Scientist: The target is acyl carrier protein from Bauldia: MDTLGRVQKIIAEQLERPSDDVRPETRLENLGDSLDLIEVVYALEVEFKVDVPLNSKAPGESLDTVQDVARIIDRLVAEREAA

The starting design is an antibody Fv: VH: QVQLQESGPGLVKPSETLSLTCTVSGGSVSSSNDNWGWIRQPPGKGLEWIGSINHSGKTHYNPSLKSRVTISVDTSKNQFSLKMNSMTAADTAVYYCARHAPGDGGSTRKALAPPFDYWGQGTLVTVSS VL: QSALTQPPSVSGAPGQRVAISCTGSSANPRRNFFVHWYQQLPRTAPKLLIYGNDKRPSGVPDRFSGSQSGTSASLVITGLQPEDEADYFCQSLDLILVSPVFGTGTKVTVL

Co-folded model of the target and the binder:
């Protein structure tokens, strides 16, 4: 299962949403409020063994959709492996 | 500009239930990006988050208080409310309502750990026999 | 649920610089330490002073600045003025409890 599929699964499980609700294009604001999304962040940190910075993103990154989350996770994993 | 105002009794007897209401003006409790929160401050002491509610009625509670706290929203009155059961002298505090701020509203950044950007003036609740 | 640790008080003369630390209890300095600061003037509600570690809302003078490093954050007031005498609280988020947590508070006294 690729990063996107793993992210989709975690979001669906944490927010108790059907898998069909959590698509790559689904906007995060439609899945939960800020505190709901913090639960998701912690679960992603555990799954991917990364630290997700809440106060920053790389220049040019979007954080609007499930796909955007997966792209950020891919970057963080790549940075961890290059260190 | 968003304004918040607490209302409710200033005196509660031990073991009884506190009931407070926060009236929002210049903004809407129906906003899908905001949480609306309750925070308390014992006299001369620090701040403690009690819980929050969003437009759909979903709540988040401080785990140490969860068993005796209920927060609700009334969108028709643009209000949200706090009930706290089994009050004791340790619950004497100034109670604030506050907006747990929205993200930027655009597509470039969403704040995952927002501040409390607007606060009510607070209301002192004393628990005394 | 852990409070964030702040010094109980700091003081300075008008025009001086004071700094307030805000320290998390996490052993991992890379964790999601993201801090807001509030000013509470005597007998008033807290007011948002700094958000997102280092950003000032409109109307907050630039003599207030914030920073973060590791599990510690700092609020700095330069050009200290008598009206800055207040309590200051940091606030972050405990990711495990999914709970806003406030610092213990710091009283700033202007001598």

How does it sit on the target?

Colleague: All the structures and binding outcomes here are computed, not measured. I mark binder residues HC or LC for heavy or light chain, numbered sequentially along each; unmarked residues are the target's. The HC loops gather around Asp33, Ser34, Leu35 and Asp36. The LC loops cover a hydrophobic patch of Leu35, Ile38, Tyr42 and Leu54, and form salt bridges to Glu45 and Asp51. The best design so far is the parent for each change.

Scientist: HC Asn35, in CDR-H1, rests against Asp33. If we make HC Asn35Tyr, do we lose affinity?

Colleague: Yes, predicted affinity falls sharply, and no reliable pose emerges. A rigid aromatic ring may be too bulky here.

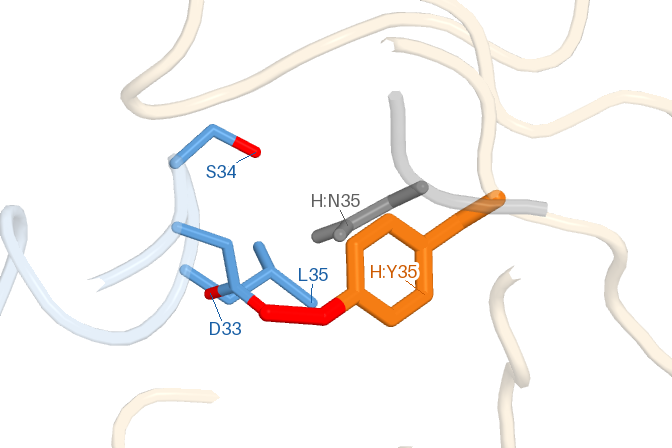
HC Asn35Tyr, with the old side chain gray, the new one orange, and target Asp33, Ser34 and Leu35 blue. The close-ups each come from a single predicted structure, whose polar contacts are dashed; some don't hold up in repeat predictions, and the text doesn't count them.

Scientist: HC His60 hydrogen-bonds to Asp33 and touches Leu35 and Asp36, HC His100 touches Leu35, and LC Pro29 has no lasting contact. What consequence does HC His60Tyr + HC His100Gln + LC Pro29Ile have for binding?

Colleague: Predicted binding becomes much weaker, and the binder cannot be placed with confidence. Disturbing both histidines around Leu35 could be responsible, but this design doesn't separate the changes.

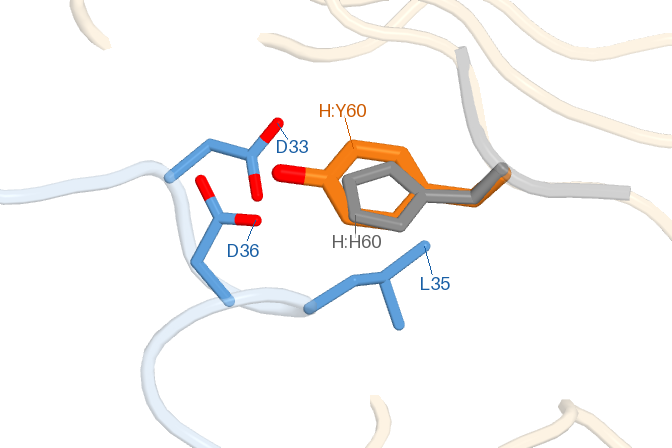
HC His60Tyr laid onto the parent's pose, beside target Asp33, Leu35 and Asp36.

Scientist: LC Phe34, in CDR-L1, lies against Leu54 and Asn55. Is LC Phe34Glu bad news for binding?

Colleague: Yes, it's bad news in the prediction. The glutamate keeps Asn55 but loses Leu54. Elsewhere, LC Val98 leaves Leu35 and LC Leu95 gains Tyr42. A charged carboxylate is probably a poor substitute for a ring covering leucine.

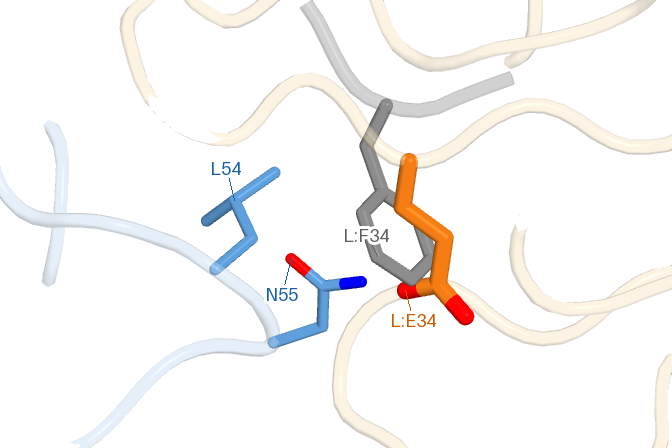
LC Phe34Glu beside target Leu54 and Asn55.

Scientist: HC His60 meets Asp33, Leu35 and Asp36, HC Pro114 touches Ser34, and LC Val98 touches Leu35, Ile38 and Glu39. Would HC His60Tyr + HC Pro114Gln + LC Val98Ala be preferred over the parent?

Colleague: No, the parent is predicted to bind far better. The variant has no trustworthy pose. All three changes border the same stretch of target, so crowding and lost packing may both contribute.

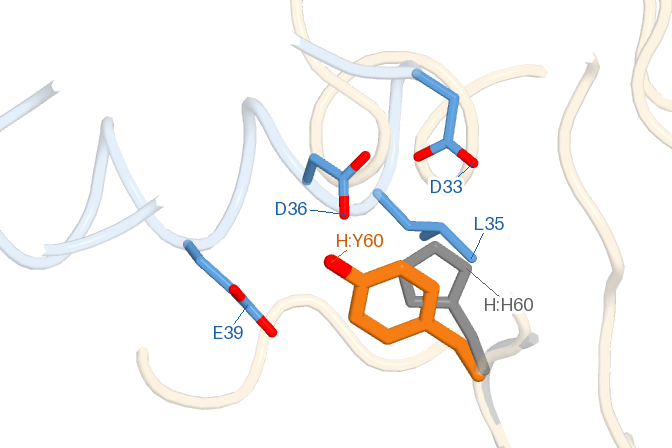
HC His60Tyr laid onto the parent's pose, near target Asp33, Leu35, Asp36 and Glu39.

Scientist: LC Ile96, in CDR-L3, leans on Tyr42. Characterise the binding outcome of LC Ile96Ala.

Colleague: Improved binding is predicted, so this becomes the parent. Alanine still touches Tyr42, and neighbouring LC Leu95 now reaches it too. The smaller side chain may let the loop settle around the ring.

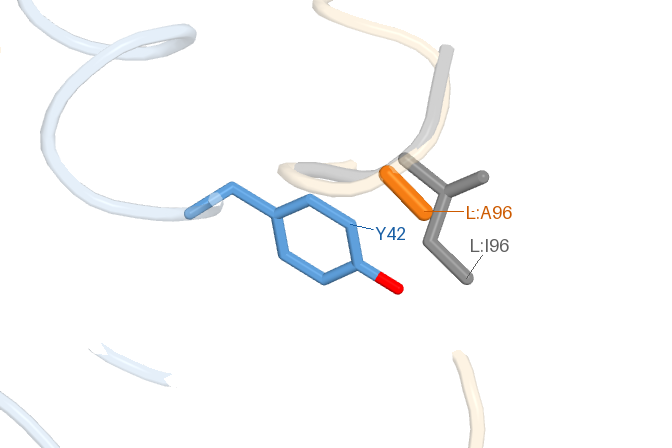
LC Ile96Ala beside target Tyr42.

Scientist: In this parent, HC Asn35 touches and hydrogen-bonds to Asp33. Does binding rise after HC Asn35Leu?

Colleague: Yes, predicted binding rises, and we carry the change forward. The leucine gives up the hydrogen bond but contacts both Asp33 and the target's Leu35, while HC Asn54 gains packing against Asp33. A moderately sized hydrophobic side chain seems worth more here than that bond.

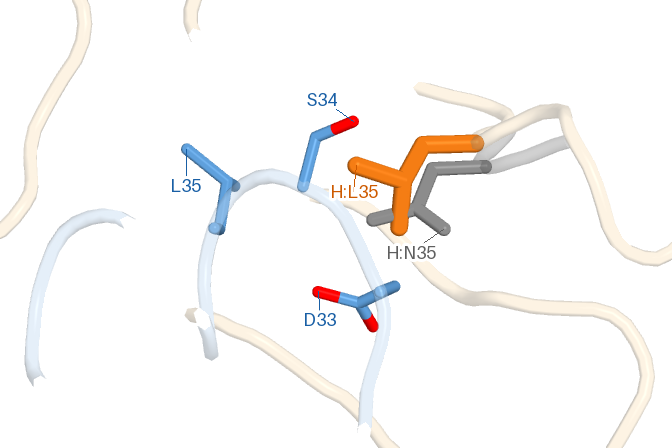
HC Asn35Leu beside target Asp33, Ser34 and Leu35.

Scientist: HC Asn33 grazes Glu29, HC Leu112 sits against Leu37 and Leu54, and LC Ala96 touches Tyr42. If we make HC Asn33Ala + HC Leu112Gly + LC Ala96Asn, do we lose affinity?

Colleague: Yes, computed affinity falls. HC Ala33 and LC Asn96 make no stable contact, and HC Gly112 only brushes Ile38 and Leu54. LC Leu95 loses Tyr42, though LC Arg31 gains a salt bridge to Glu45. Lost hydrophobic packing is the likely cost, but no single change can be blamed.

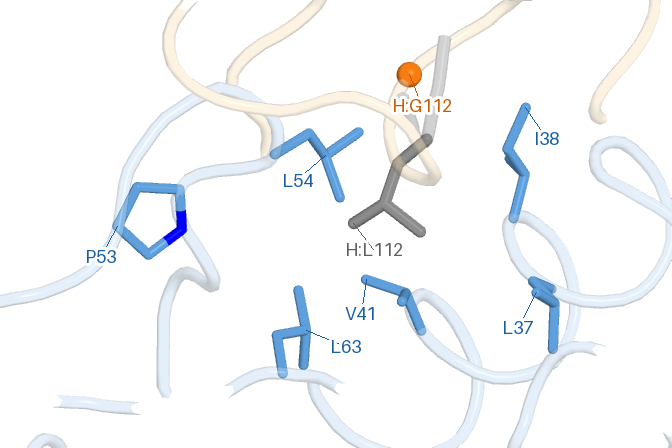
HC Leu112Gly among target Leu37, Ile38, Val41 and Leu54.

Scientist: HC Leu35 contacts target Asp33 and Leu35. What consequence does HC Leu35Met have?

Colleague: Essentially none; predicted binding is unchanged, and leucine stays. Methionine keeps both contacts, and LC Phe33 picks up Leu54. The site apparently accepts either aliphatic side chain, though not tyrosine.

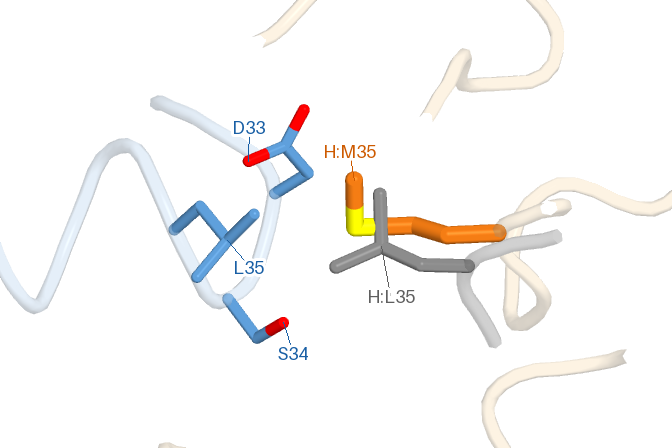
HC Leu35Met beside target Asp33, Ser34 and Leu35.

Scientist: HC Asn33 skims Glu29. In CDR-H3, HC Arg109 lies near the similarly charged Lys57, and HC Leu112 covers Leu37 and Leu54. Is HC Asn33Gly + HC Arg109Leu + HC Leu112Gly bad news?

Colleague: Yes, modelled binding weakens, and the pose shifts. HC Leu109 meets Val52, Ser56 and Leu63, with a backbone hydrogen bond to Ser56, while HC Thr108 and HC Lys110 gain polar contacts. But HC Gly33 has no steady partner, HC Gly112 merely grazes Ile38, LC Ala96 loses Tyr42 and LC Val98 loses Leu35. The new contacts apparently don't repay the lost packing.

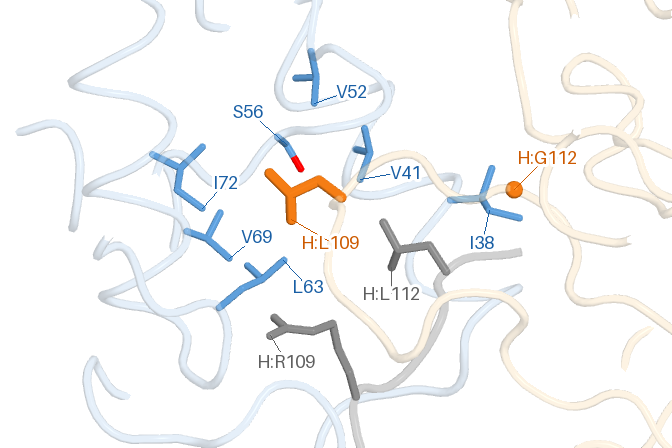
HC Arg109Leu + HC Leu112Gly near target Ile38, Val52, Ser56 and Leu63, with the parent laid onto the new pose.

Scientist: LC Arg30, in CDR-L1, forms a salt bridge with Asp51. Would LC Arg30Lys be preferred over the parent?

Colleague: No; neither is predicted to bind better, so arginine stays. Lysine keeps the charge but hardly reaches Asp51, which suggests that this bridge contributes little.

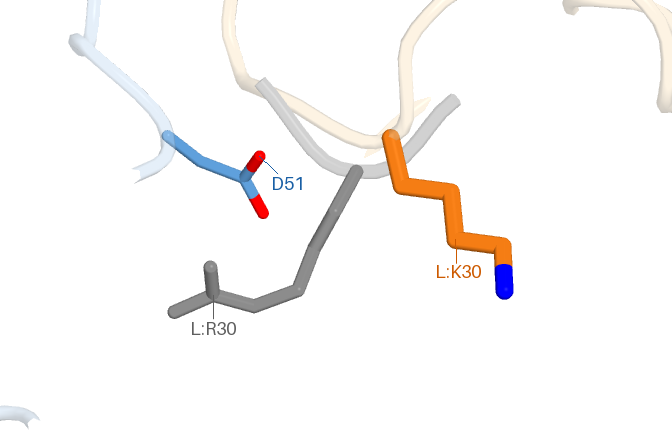
LC Arg30Lys beside target Asp51.

Scientist: HC Lys110 just brushes Glu29. In CDR-L3, LC Leu93 touches Ile38 and LC Leu95 touches Tyr42. Characterise the outcome of HC Lys110Leu + LC Leu93Ile + LC Leu95Ile.

Colleague: Predicted binding improves, and all three enter the parent. HC Leu110 has no steady contact, LC Ile93 keeps Ile38, and LC Ile95 spans Ile38, Tyr42 and Leu54. HC Thr108 gains a hydrogen bond to Asp64, HC Arg109 gains one to the Pro53 backbone, and LC Arg31 pairs with Glu45. Isoleucine's branching may fit the hydrophobic patch better, though the credit belongs to the set.

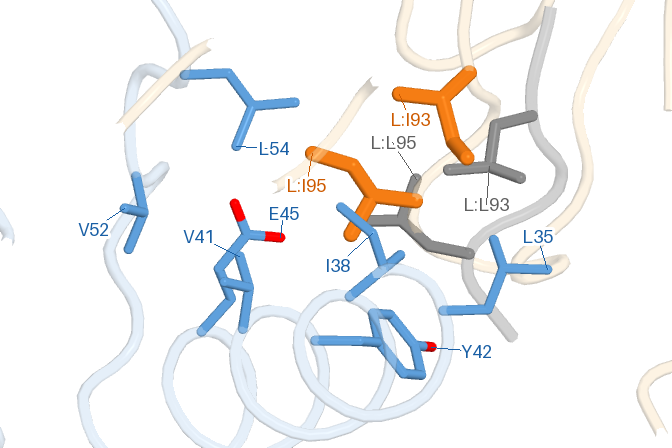
LC Leu93Ile + LC Leu95Ile near target Leu35, Ile38, Tyr42 and Leu54.

Scientist: LC Arg31 now bridges to Glu45, touches Asp51 and Val52, and hydrogen-bonds to the Val52 backbone. If we make LC Arg31Met, do we lose affinity?

Colleague: No, predicted affinity is kept, and the parent stands. Methionine trades those contacts for a backbone hydrogen bond to Asn55, while LC Arg30 pairs with Glu45. For all its contacts, LC Arg31 seems dispensable.

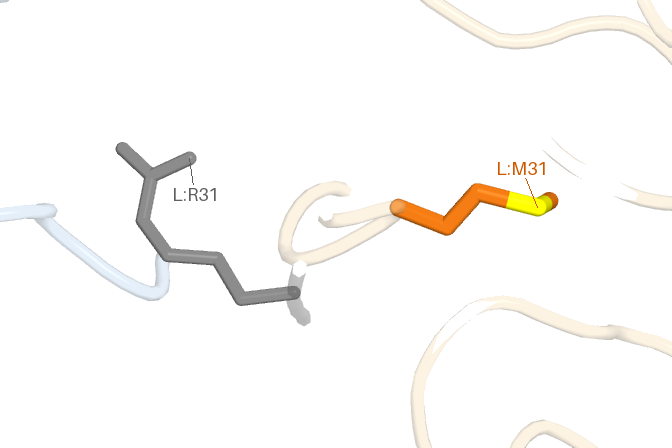
LC Arg31Met, with the parent laid onto the new pose and no target residue close enough to draw.

Scientist: What consequence does LC Arg31Ile have, replacing that same partner of Glu45, Asp51 and Val52?

Colleague: Computed binding is about the same, so we keep the parent. Isoleucine only grazes Asn55, LC Arg30 again takes up Glu45, and the backbones of LC Asn32 and target Asn55 form a hydrogen bond. The position doesn't appear to need a charge.

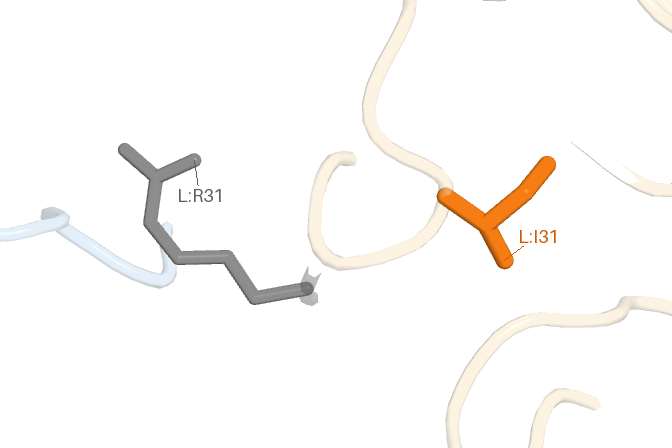
LC Arg31Ile, with the parent laid onto the new pose and no target residue within drawing range.

Scientist: HC His60, in CDR-H2, hydrogen-bonds to Asp33 and nestles against Asp33, Leu35 and Asp36. Is HC His60Tyr alone bad news?

Colleague: Yes, very bad news for predicted binding. Tyrosine hydrogen-bonds to both aspartates and still touches Leu35, but HC Trp49 loses its packing against Leu35, as does HC Lys58 against Asp36. The longer ring may push its neighbours off the target, although the contacts don't fully explain so large a drop. This change may also account for much of the loss in the two earlier designs containing it.

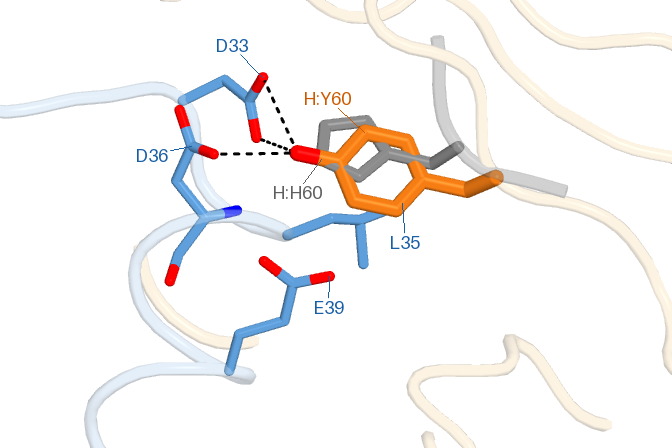
HC His60Tyr beside target Asp33, Leu35, Asp36 and Glu39.

Scientist: LC Val98, in CDR-L3, fits against Leu35, Ile38 and Glu39. Would LC Val98Phe be preferred over the parent?

Colleague: No, the parent is expected to bind better. Phenylalanine keeps Ile38 and Glu39 and reaches Tyr42, but loses Leu35. HC Thr108 also loses its bond to Asp64, and HC Arg109 its contacts with Pro53 and Leu63. The extra bulk probably disturbs how the binder sits.

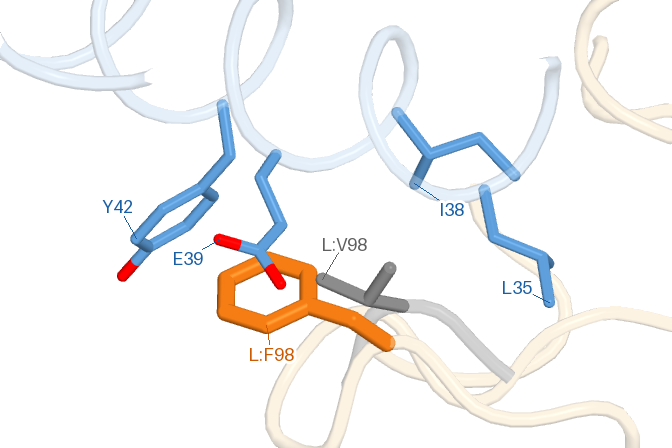
LC Val98Phe beside target Leu35, Ile38, Glu39 and Tyr42.

Scientist: HC His60 holds Asp33, Leu35 and Asp36, LC Phe34 covers Leu54 and Asn55, and LC Ile95 spans Ile38, Tyr42 and Leu54. Characterise the outcome of HC His60Trp + LC Phe34Gln + LC Ile95Trp.

Colleague: Severely impaired binding is predicted, with no dependable pose to read contacts from. Two tryptophans may overfill snug sites while glutamine removes hydrophobic cover, but their shares can't be separated.

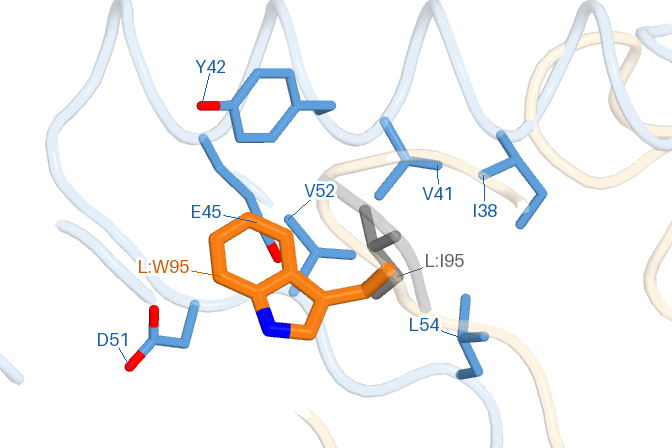
LC Ile95Trp laid onto the parent's pose, near target Ile38, Val41, Tyr42 and Leu54.

Scientist: LC Phe33, in CDR-L1, makes a backbone hydrogen bond to Asn55. Does binding rise after LC Phe33Trp?

Colleague: No, predicted binding stays flat, and phenylalanine remains. Tryptophan reaches Ile38, Val41 and Leu54 and hydrogen-bonds to the Val52 backbone, while LC Arg30 gains Glu45. However, the Asn55 bond goes, HC Thr108 loses Asp64 and LC Arg31 loses Asp51. Gains and losses may cancel.

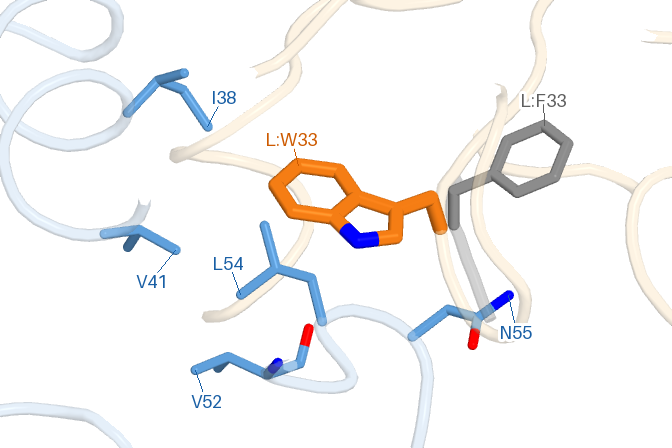
LC Phe33Trp among target Ile38, Val41, Val52, Leu54 and Asn55.

Scientist: LC Arg31 still engages Glu45, Asp51 and Val52. If we make LC Arg31His, do we lose affinity?

Colleague: No, modelled affinity holds, and the parent stays. Histidine makes no persistent contact, and no replacement salt bridge appears. That suggests the arginine's contacts bring little net benefit.

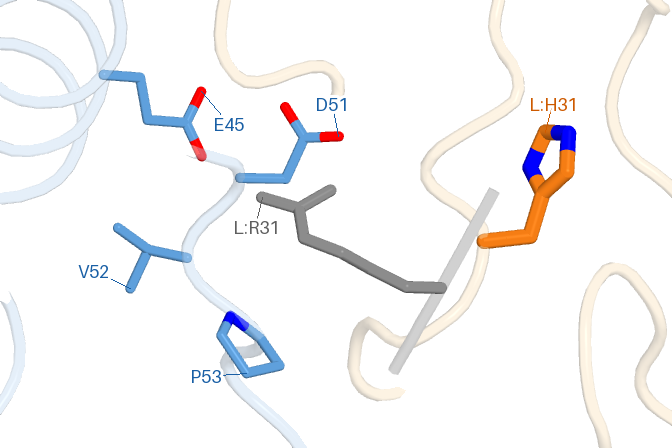
LC Arg31His near target Glu45, Asp51, Val52 and Pro53.

Scientist: Which design is best overall?

Colleague: The one carrying HC Asn35Leu + HC Lys110Leu + LC Leu93Ile + LC Leu95Ile + LC Ile96Ala. It is predicted to bind far better than the start, with a confidently modelled interface.

Its sequence is: VH: QVQLQESGPGLVKPSETLSLTCTVSGGSVSSSNDLWGWIRQPPGKGLEWIGSINHSGKTHYNPSLKSRVTISVDTSKNQFSLKMNSMTAADTAVYYCARHAPGDGGSTRLALAPPFDYWGQGTLVTVSS VL: QSALTQPPSVSGAPGQRVAISCTGSSANPRRNFFVHWYQQLPRTAPKLLIYGNDKRPSGVPDRFSGSQSGTSASLVITGLQPEDEADYFCQSIDIALVSPVFGTGTKVTVL

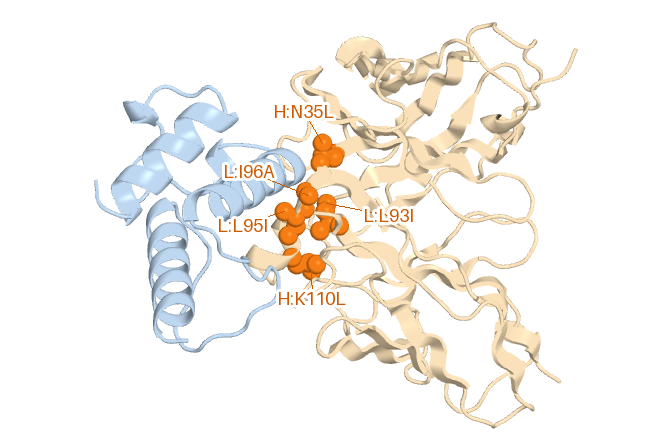
The whole final complex, with the target pale blue, the binder pale orange and the side chains that differ from the start as orange spheres.

Scientist: So what does this target want from a binder?

Colleague: The predictions favor closely fitting side chains of modest size. Around target Asp33, Leu35 and Asp36, they favor histidine at HC 60 and leucine or methionine at HC 35. HC Asn54 and HC Lys58 supply polar partners for the aspartates, though neither is varied here.

Over the patch of Leu35, Ile38, Tyr42 and Leu54, they favor alanine at LC 96, valine at LC 98 and phenylalanine at LC 34. Isoleucines at LC 93 and LC 95 also appear to suit, as does HC Leu112 against Leu37, but that evidence comes only from combined changes. The salt bridges from LC 30 and LC 31 seem individually expendable.

The predictions argue against larger aromatic rings at HC 35, HC 60 and LC 98, a negative charge at LC 34 and, less certainly, glycine at HC 112. Extra contacts are not expected to help when they cost the packing around the target's Leu35.